# Side-chain changes in a minibinder against pyridoxine/pyridoxamine 5'-phosphate oxidase

The starting design was a 64-residue, three-helix minibinder set against bacterial pyridoxine/pyridoxamine 5'-phosphate oxidase. Every structure and binding outcome described here was computed rather than measured.

Target sequence: MDYSDPAELRESYDGAPLDPRGLAPQPMDQFHAWFTEACEAELSEPNAMVLSTVDPDGAPSARTVLLKGYDRRGLRFFTNYRSRKGVALAREPRACVVFPWHAIRRQVIVYGFAERLSDEENDAYFAQRPHGSQLGAWASEYQSAPVADRAELDRAYARCAEQWPPGTPVPRPEYWGGFLLVPQEVEFWQGRSDRMHDRFRYRLVSGTPSEGAWQIDRLSP

Starting binder: MREEFEKWLEDAVEDFKATGDKEYAKDFLRDELYEMMDENGAMNSEGHELKNEFLDLFVEIIEQ

The two are predicted to dock like this:
């Protein structure tokens, strides 16, 4: 048997050293700069993030979700509130996301609390989605439960399409909505070719994430 | 899970035809595929390969 040794296959991306004096005072502004750079570097999925949650039995659980928006208040993603992740966050709002930008030797970790978006925010976002996507939210009513087959999915869609033909308003299902991950701590990590890493941690020390005071610490590699 | 992916691919193509927004339609497709993978316990190499296959198909179809 002939193997390629994974340990000998190393990606090499030598990013510029992270300068602490060039860091934005607000972590979400710093995140914006790095997200923009990730997009400009043409990473495959820069908005993919691994969401960690705590299940009702106390066990950790994780999965990929997509960042749909962000500002100084935090990070937004949308899901079925009745999914495993939605149920977990309803009981334990502490959560963590990881942006694994390995191709550019970067990582961002955001620790915080997930809050449901308001009905007004959810309705506004839902109304902007294409008609087919709106019907899909109704057709896939229970994301934690398997859909048995294509025919069942097609019938659910057909029922929705009869009720809401193209061009008619589709109301948001109560179980479809977003979360805002409200940051409490944000870590920015950048690898370098000399095997030294730059790690900076923003920690909220007072006030809200958008208006409060953040302490920035350099962490050991 | 392939059958669900086929339906979401069809929906994403129709969404692109209706909006003209390739990146939004692709982002929606990615969203649904990841949710389906989570639902099916398929956050693994086989699930990611299937996801990438369908994202590639989306691009091929809309670029014809």
């Amino acid at each position: 048997m002939d193997y390629s040794d994974p340990a000998e296959l190393r990606e090499s991306y030598d990013g510029a050293p992270l300068d602490p004096r060039g860091l934005a005072p607000q972590p979400m502004d710093q995140f914006h700069a790095w997200f923009t750079e990730a997009c400009e570097a043409e990473l495959s999925e820069p908005n993919a993030m691994v969401l960690s949650t705590v299940d009702p039995d106390g066990a950790p659980s994780a999965r990929t979700v997509l960042l749909k928006g962000y500002d100084r208040r935090g990070l937004r993603f949308f899901t079925n509130y009745r999914s495993r992740k939605g149920v977990a966050l309803a009981r334990e709002p502490r959560a963590c996301v990881v942006f694994p930008w390995h191709a550019i030797r970067r990582q961002v970790i955001v620790y915080g609390f997930a809050e449901r978006l308001s009905d007004e925010e959810n309705d506004a976002y839902f109304a902007q989605r294409p008609h087919g996507s709106q019907l899909g939210a109704w057709a896939s009513e229970y994301q934690s439960a398997p859909v048995a087959d294509r025919a069942e999915l097609d019938r659910a869609y057909a029922r929705c399409a009869e009720q809401w033909p193209p061009g008619t308003p589709v109301p948001r299902p109560e179980y479809w909505g977003g979360f805002l991950l409200v940051p409490q701590e944000v870590e920015f990590w950048q690898g370098r070719s000399d095997r030294m890493h730059d790690r900076f941690r923003y920690r909220l020390v007072s006030g809200t994430p958008s208006e409060g005071a953040w302490q920035i610490d350099r962490l050991s590699p | 899970m392939r059958e669900e992916f086929e339906k979401w691919l069809e929906d994403a193509v129709e969404d692109f035809k209706a909006t003209g927004d390739k990146e939004y339609a692709k982002d929606f497709l990615r969203d649904e595929l990841y949710e389906m993978m989570d639902e099916n316990g398929a956050m693994n190499s086989e699930g990611h390969e299937l996801k990438n296959e369908f994202l590639d198909l989306f691009v091929e179809i809309i670029e014809q």

Binder helix 1 lay along target R150, L153, D154 and Y157, reaching P130 near its far end. Helix 2 presented acidic side chains to target R63, K68, K85 and R129, while its R30 and Y34 rested on target E45 and L66. Helix 3 added a salt bridge from binder K51 to target E45. Each design was compared with its parent, the best sequence up to that point.

## 1. D27Y

The prediction was that D27Y greatly weakened binding. In helix 2, the aspartate had hydrogen-bonded to target N47 and paired with target K68. Tyrosine removed the charge and added bulk, probably a poor match for this polar site, although the mutant could not be placed reliably enough to tell.

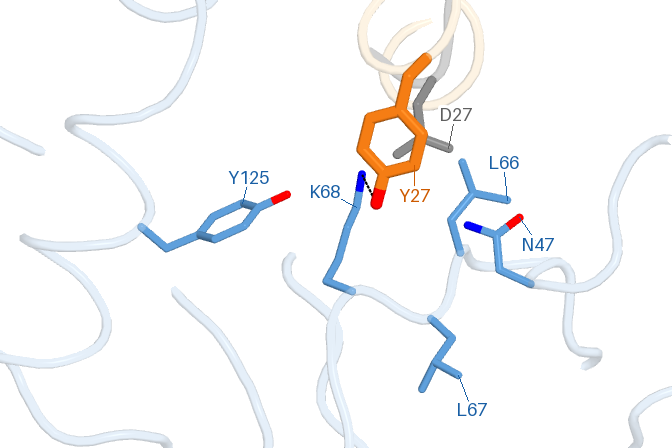
D27Y beside target N47 and K68, with the old side chain gray, the new one orange and target residues blue. Here and below, any dashes link polar atoms that lie close in one sampled model; only those that persist from model to model count as bonds in the text.

## 2. R30H

Relative to the parent, R30H made the predicted interaction weaker. Histidine still lay against target E45 and L66, but the salt bridge to E45 became a hydrogen bond, and both binder residues 27 and 30 lost their hydrogen bonds to target N47. The shorter, largely neutral ring apparently lacked arginine's reach and charge.

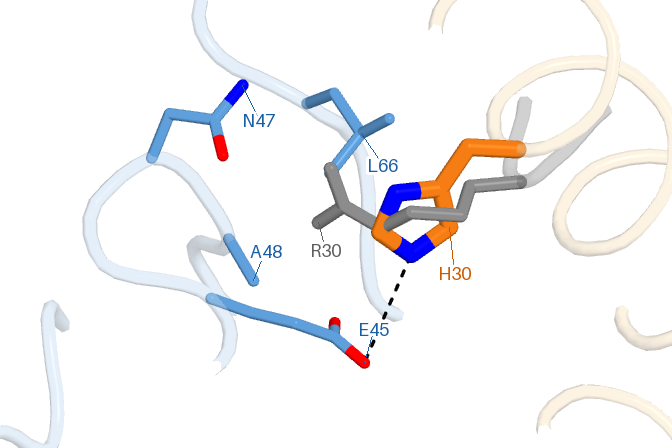
R30H with target E45, N47 and L66.

## 3. E3K

E3K, at the start of helix 1, had a neutral influence on modelled binding. Lysine still leaned on target R150 and hydrogen-bonded to it through backbone atoms, although binder E10 lost its salt bridge to that arginine. The starting design remained the parent.

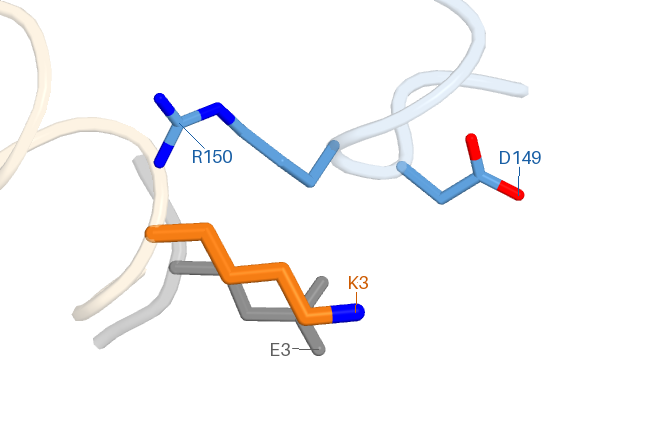
E3K near target D149 and R150.

## 4. K7F

The computed binding call for K7F was a gain. In helix 1, lysine had paired with target D154 and touched Y157. Phenylalanine gave up the salt bridge but nestled against target R150, L153 and Y157, while binder W8 gained contact with target S140. Covering this partly nonpolar surface with a ring was probably worth more than the ion pair. K7F was carried forward.

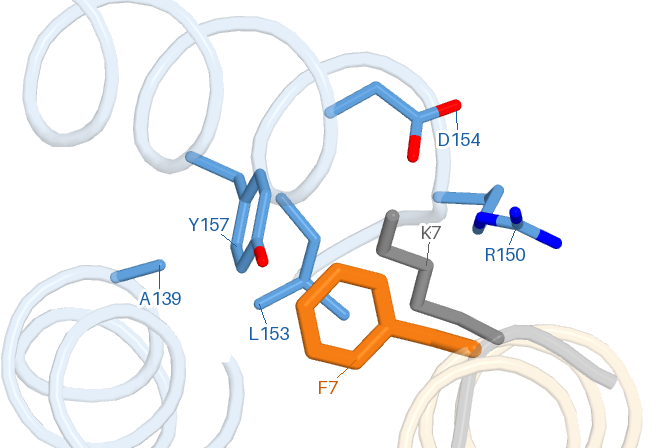
K7F among target R150, L153, D154 and Y157.

## 5. F28T/D31E

With F28T/D31E in helix 2, the predicted interaction was essentially undisturbed. Phenylalanine had rested on target Y125 and R129, whereas threonine only grazed the surface. Glutamate lost aspartate's contact with target L66, kept the K68 salt bridge and added one to R129. A loss and a gain may have cancelled, but the pair could not establish that. The parent was retained.

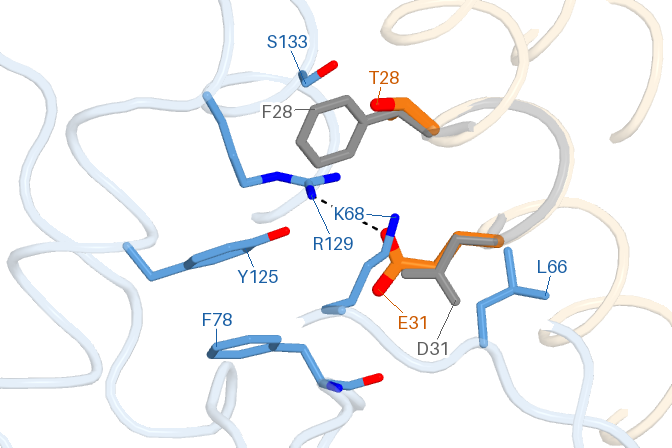
F28T/D31E with target L66, K68, Y125 and R129.

## 6. D31P/E39D

The bottom line on D31P/E39D was far poorer predicted binding. Binder D31 had paired with target K68, and binder E39 had touched target Q143. No dependable arrangement emerged for the mutant. Proline, lacking a backbone amide hydrogen, plausibly distorted helix 2, but its effect could not be separated from that of E39D.

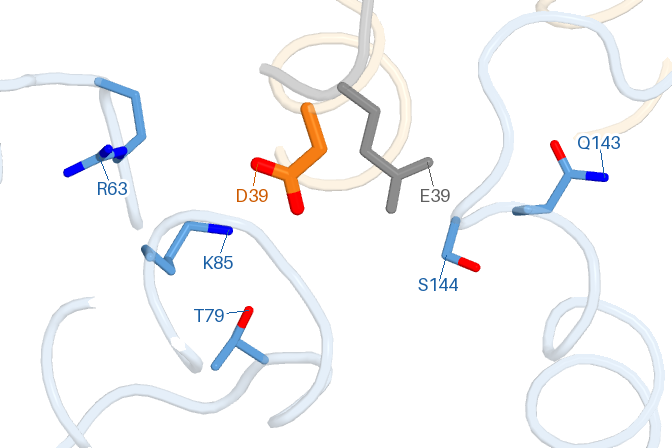
E39D laid onto the parent's pose, near target K85, Q143 and S144.

## 7. D11V/D31E

The prediction was that D11V/D31E strengthened binding. In helix 1, valine traded a hydrogen bond to target S133 for contact with G132, where the absence of a side chain may have let a nonpolar group approach closely. The longer glutamate again bridged target K68 and R129, and binder F28 gained contact with target P130. Neither mutation was tested alone, and both were carried forward.

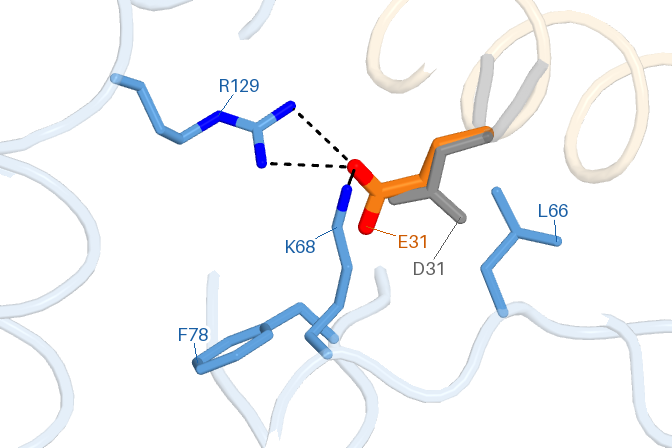
D31E with target L66, K68, F78 and R129.

## 8. E31A

Relative to the new parent, E31A made the modelled interaction neither stronger nor weaker. Alanine touched target L66 and surrendered the salt bridges to K68 and R129. Those bridges therefore seemed dispensable, perhaps because removing water from charged groups offset their attraction. The parent kept E31.

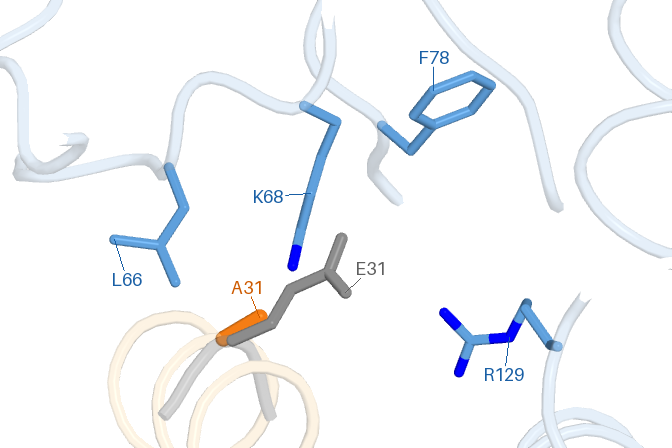
E31A beside target L66, K68 and R129.

## 9. F28I

F28I, within helix 2, was predicted to favor binding. Isoleucine lay against target R129 and P130, just as phenylalanine had. Elsewhere, binder F7 reached target G136, and binder R30 lost its hydrogen bond to target N47. The branched hydrocarbon may have fitted better, though the contacts did not clearly explain the gain. F28I joined the parent.

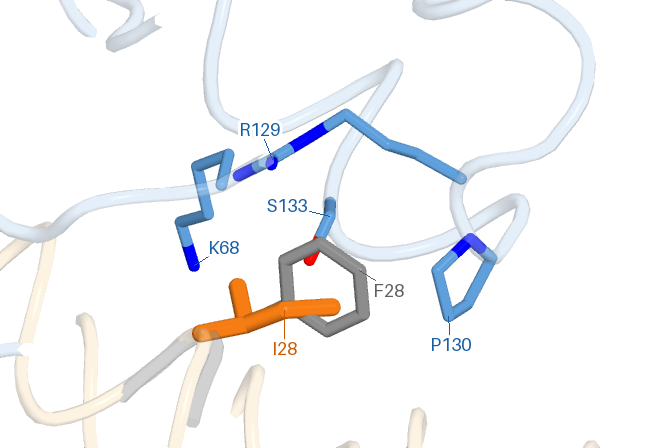
F28I near target R129, P130 and S133.

## 10. E6D

The computed binding call for E6D was no change. In helix 1, glutamate had only brushed target R150, while aspartate formed a salt bridge with it. That arginine already paired with binder E10, so another acid may have added little. E6 stayed.

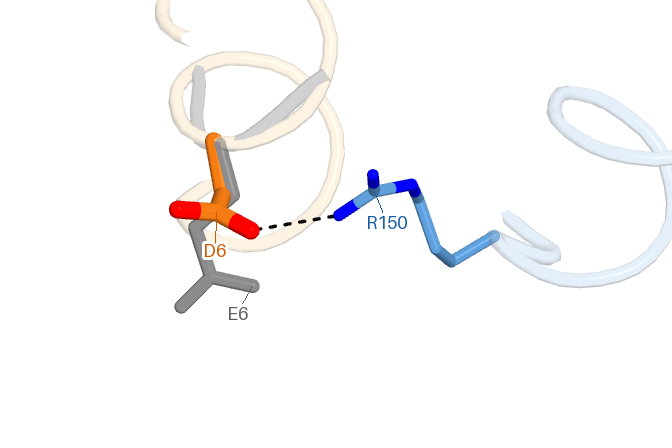
E6D beside target R150.

## 11. V11I

With V11I, the predicted interaction held steady. Isoleucine preserved the contact with target G132 and extended to Y157. Valine apparently supplied enough nonpolar surface already, and it remained in the parent.

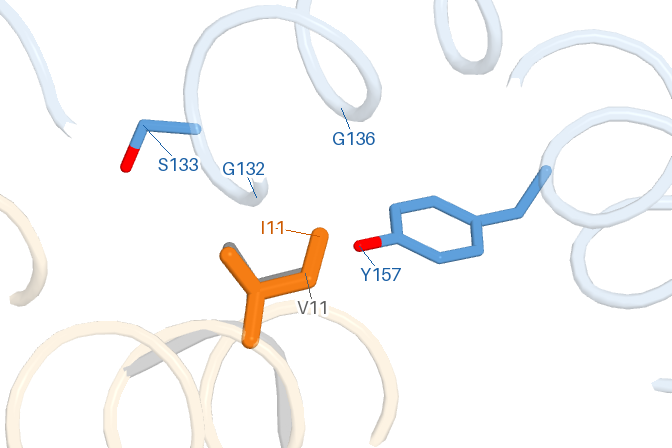
V11I with target G132, S133, G136 and Y157.

## 12. E3K

The bottom line on E3K in this later parent was that modelled binding was unaffected. Lysine stayed against target R150 without glutamate's hydrogen bond to its backbone, while binder R30 regained its bond to target N47. Charge again seemed unimportant at binder position 3.

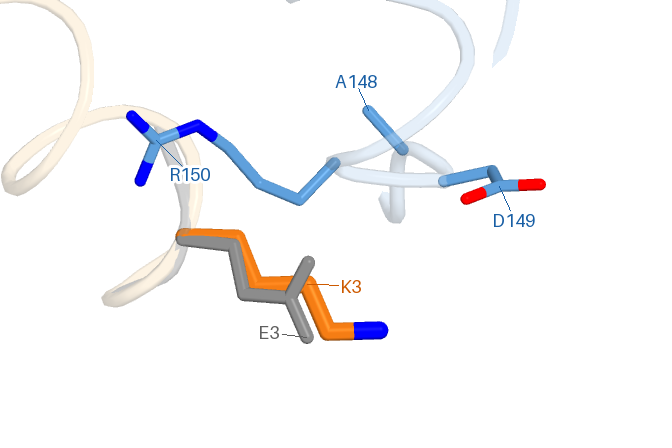
E3K alongside target A148, D149 and R150.

## 13. E3Y

The prediction was that E3Y left binding unchanged. Tyrosine also rested on target R150 without the hydrogen bond. Acidic, basic and aromatic side chains had now fared alike, suggesting a permissive position at the edge of the interface. E3 was retained.

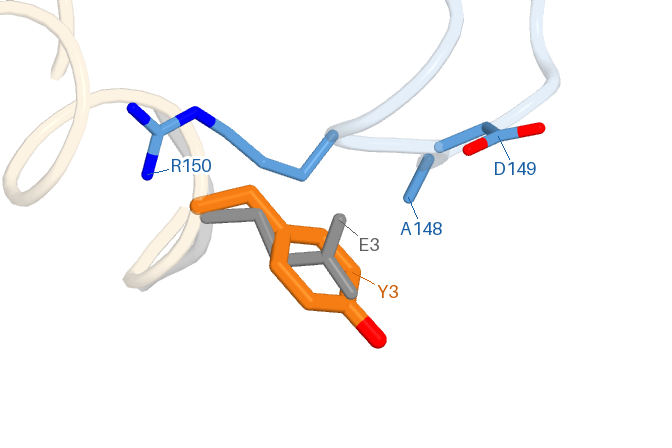
E3Y alongside target A148, D149 and R150.

## 14. A25V

Relative to the parent, A25V left the computed interaction about as strong. In helix 2, alanine had made no consistent contact, and valine merely skimmed target P130. Small shifts along helix 1, including binder V11 reaching target Y157 and binder F7 leaving target G136, brought no net benefit. A25 stayed.

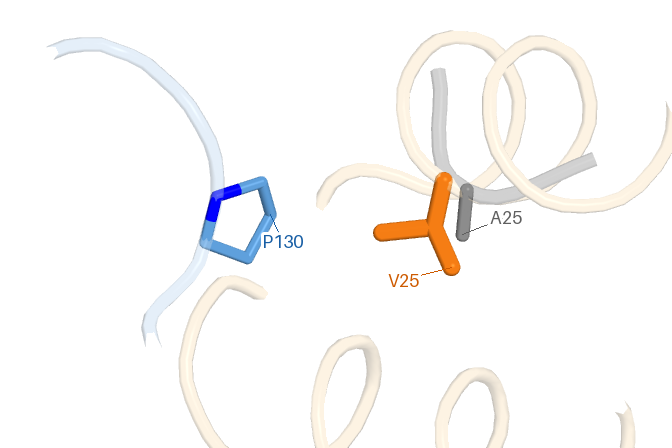
A25V near target P130.

## 15. Y24E

Y24E, early in helix 2, had a neutral influence on predicted binding. Glutamate kept the contact with target P130 but lost tyrosine's hydrogen bond to the target Q128 backbone. New contacts from binder D15 to target G132, and from binder I28 to target S133, may have compensated. The mutation was not carried forward.

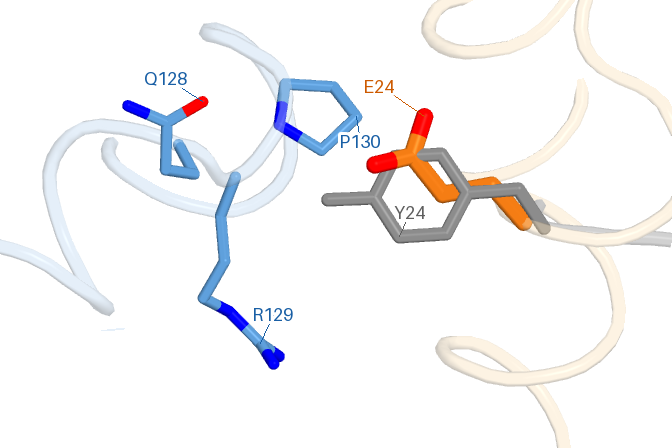
Y24E with target Q128, R129 and P130.

## The resulting design and its interface

The best design was design 9, carrying K7F/D11V/F28I/D31E. It was predicted to bind far better than the start, with a confidently modelled interface.

Final binder: MREEFEFWLEVAVEDFKATGDKEYAKDILREELYEMMDENGAMNSEGHELKNEFLDLFVEIIEQ

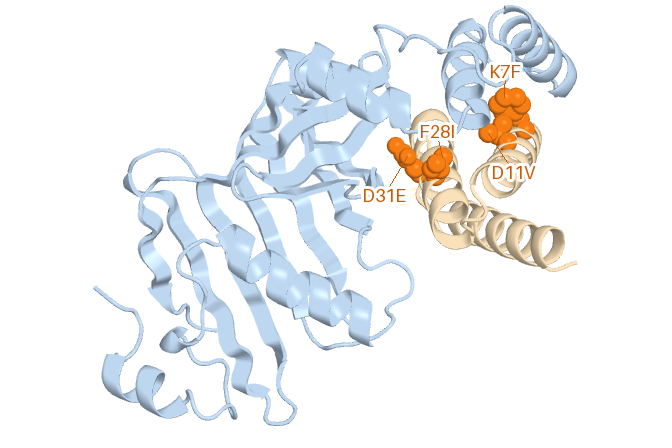
The final complex, with the target pale blue, the binder pale orange and side chains that differ from the start as orange spheres.

The predictions favored nonpolar side chains at two binder positions in particular: phenylalanine at 7, against target R150, L153 and Y157, and isoleucine at 28, against target R129 and P130. Valine at 11, facing target G132, was favored in company with E31, and isoleucine served equally well.

Around target E45, N47 and K68, they favored keeping binder D27 acidic and R30 long and basic. Binder E32, Y34, E35 and D38 also lined the interface, but their importance went untested. Binder positions 3, 6, 24 and 25 tolerated the substitutions tried, and 31 did not require a charge. The changes to avoid, by these predictions, were tyrosine at 27, histidine at 30 and the D31P/E39D pair, which put proline within the main contacting helix.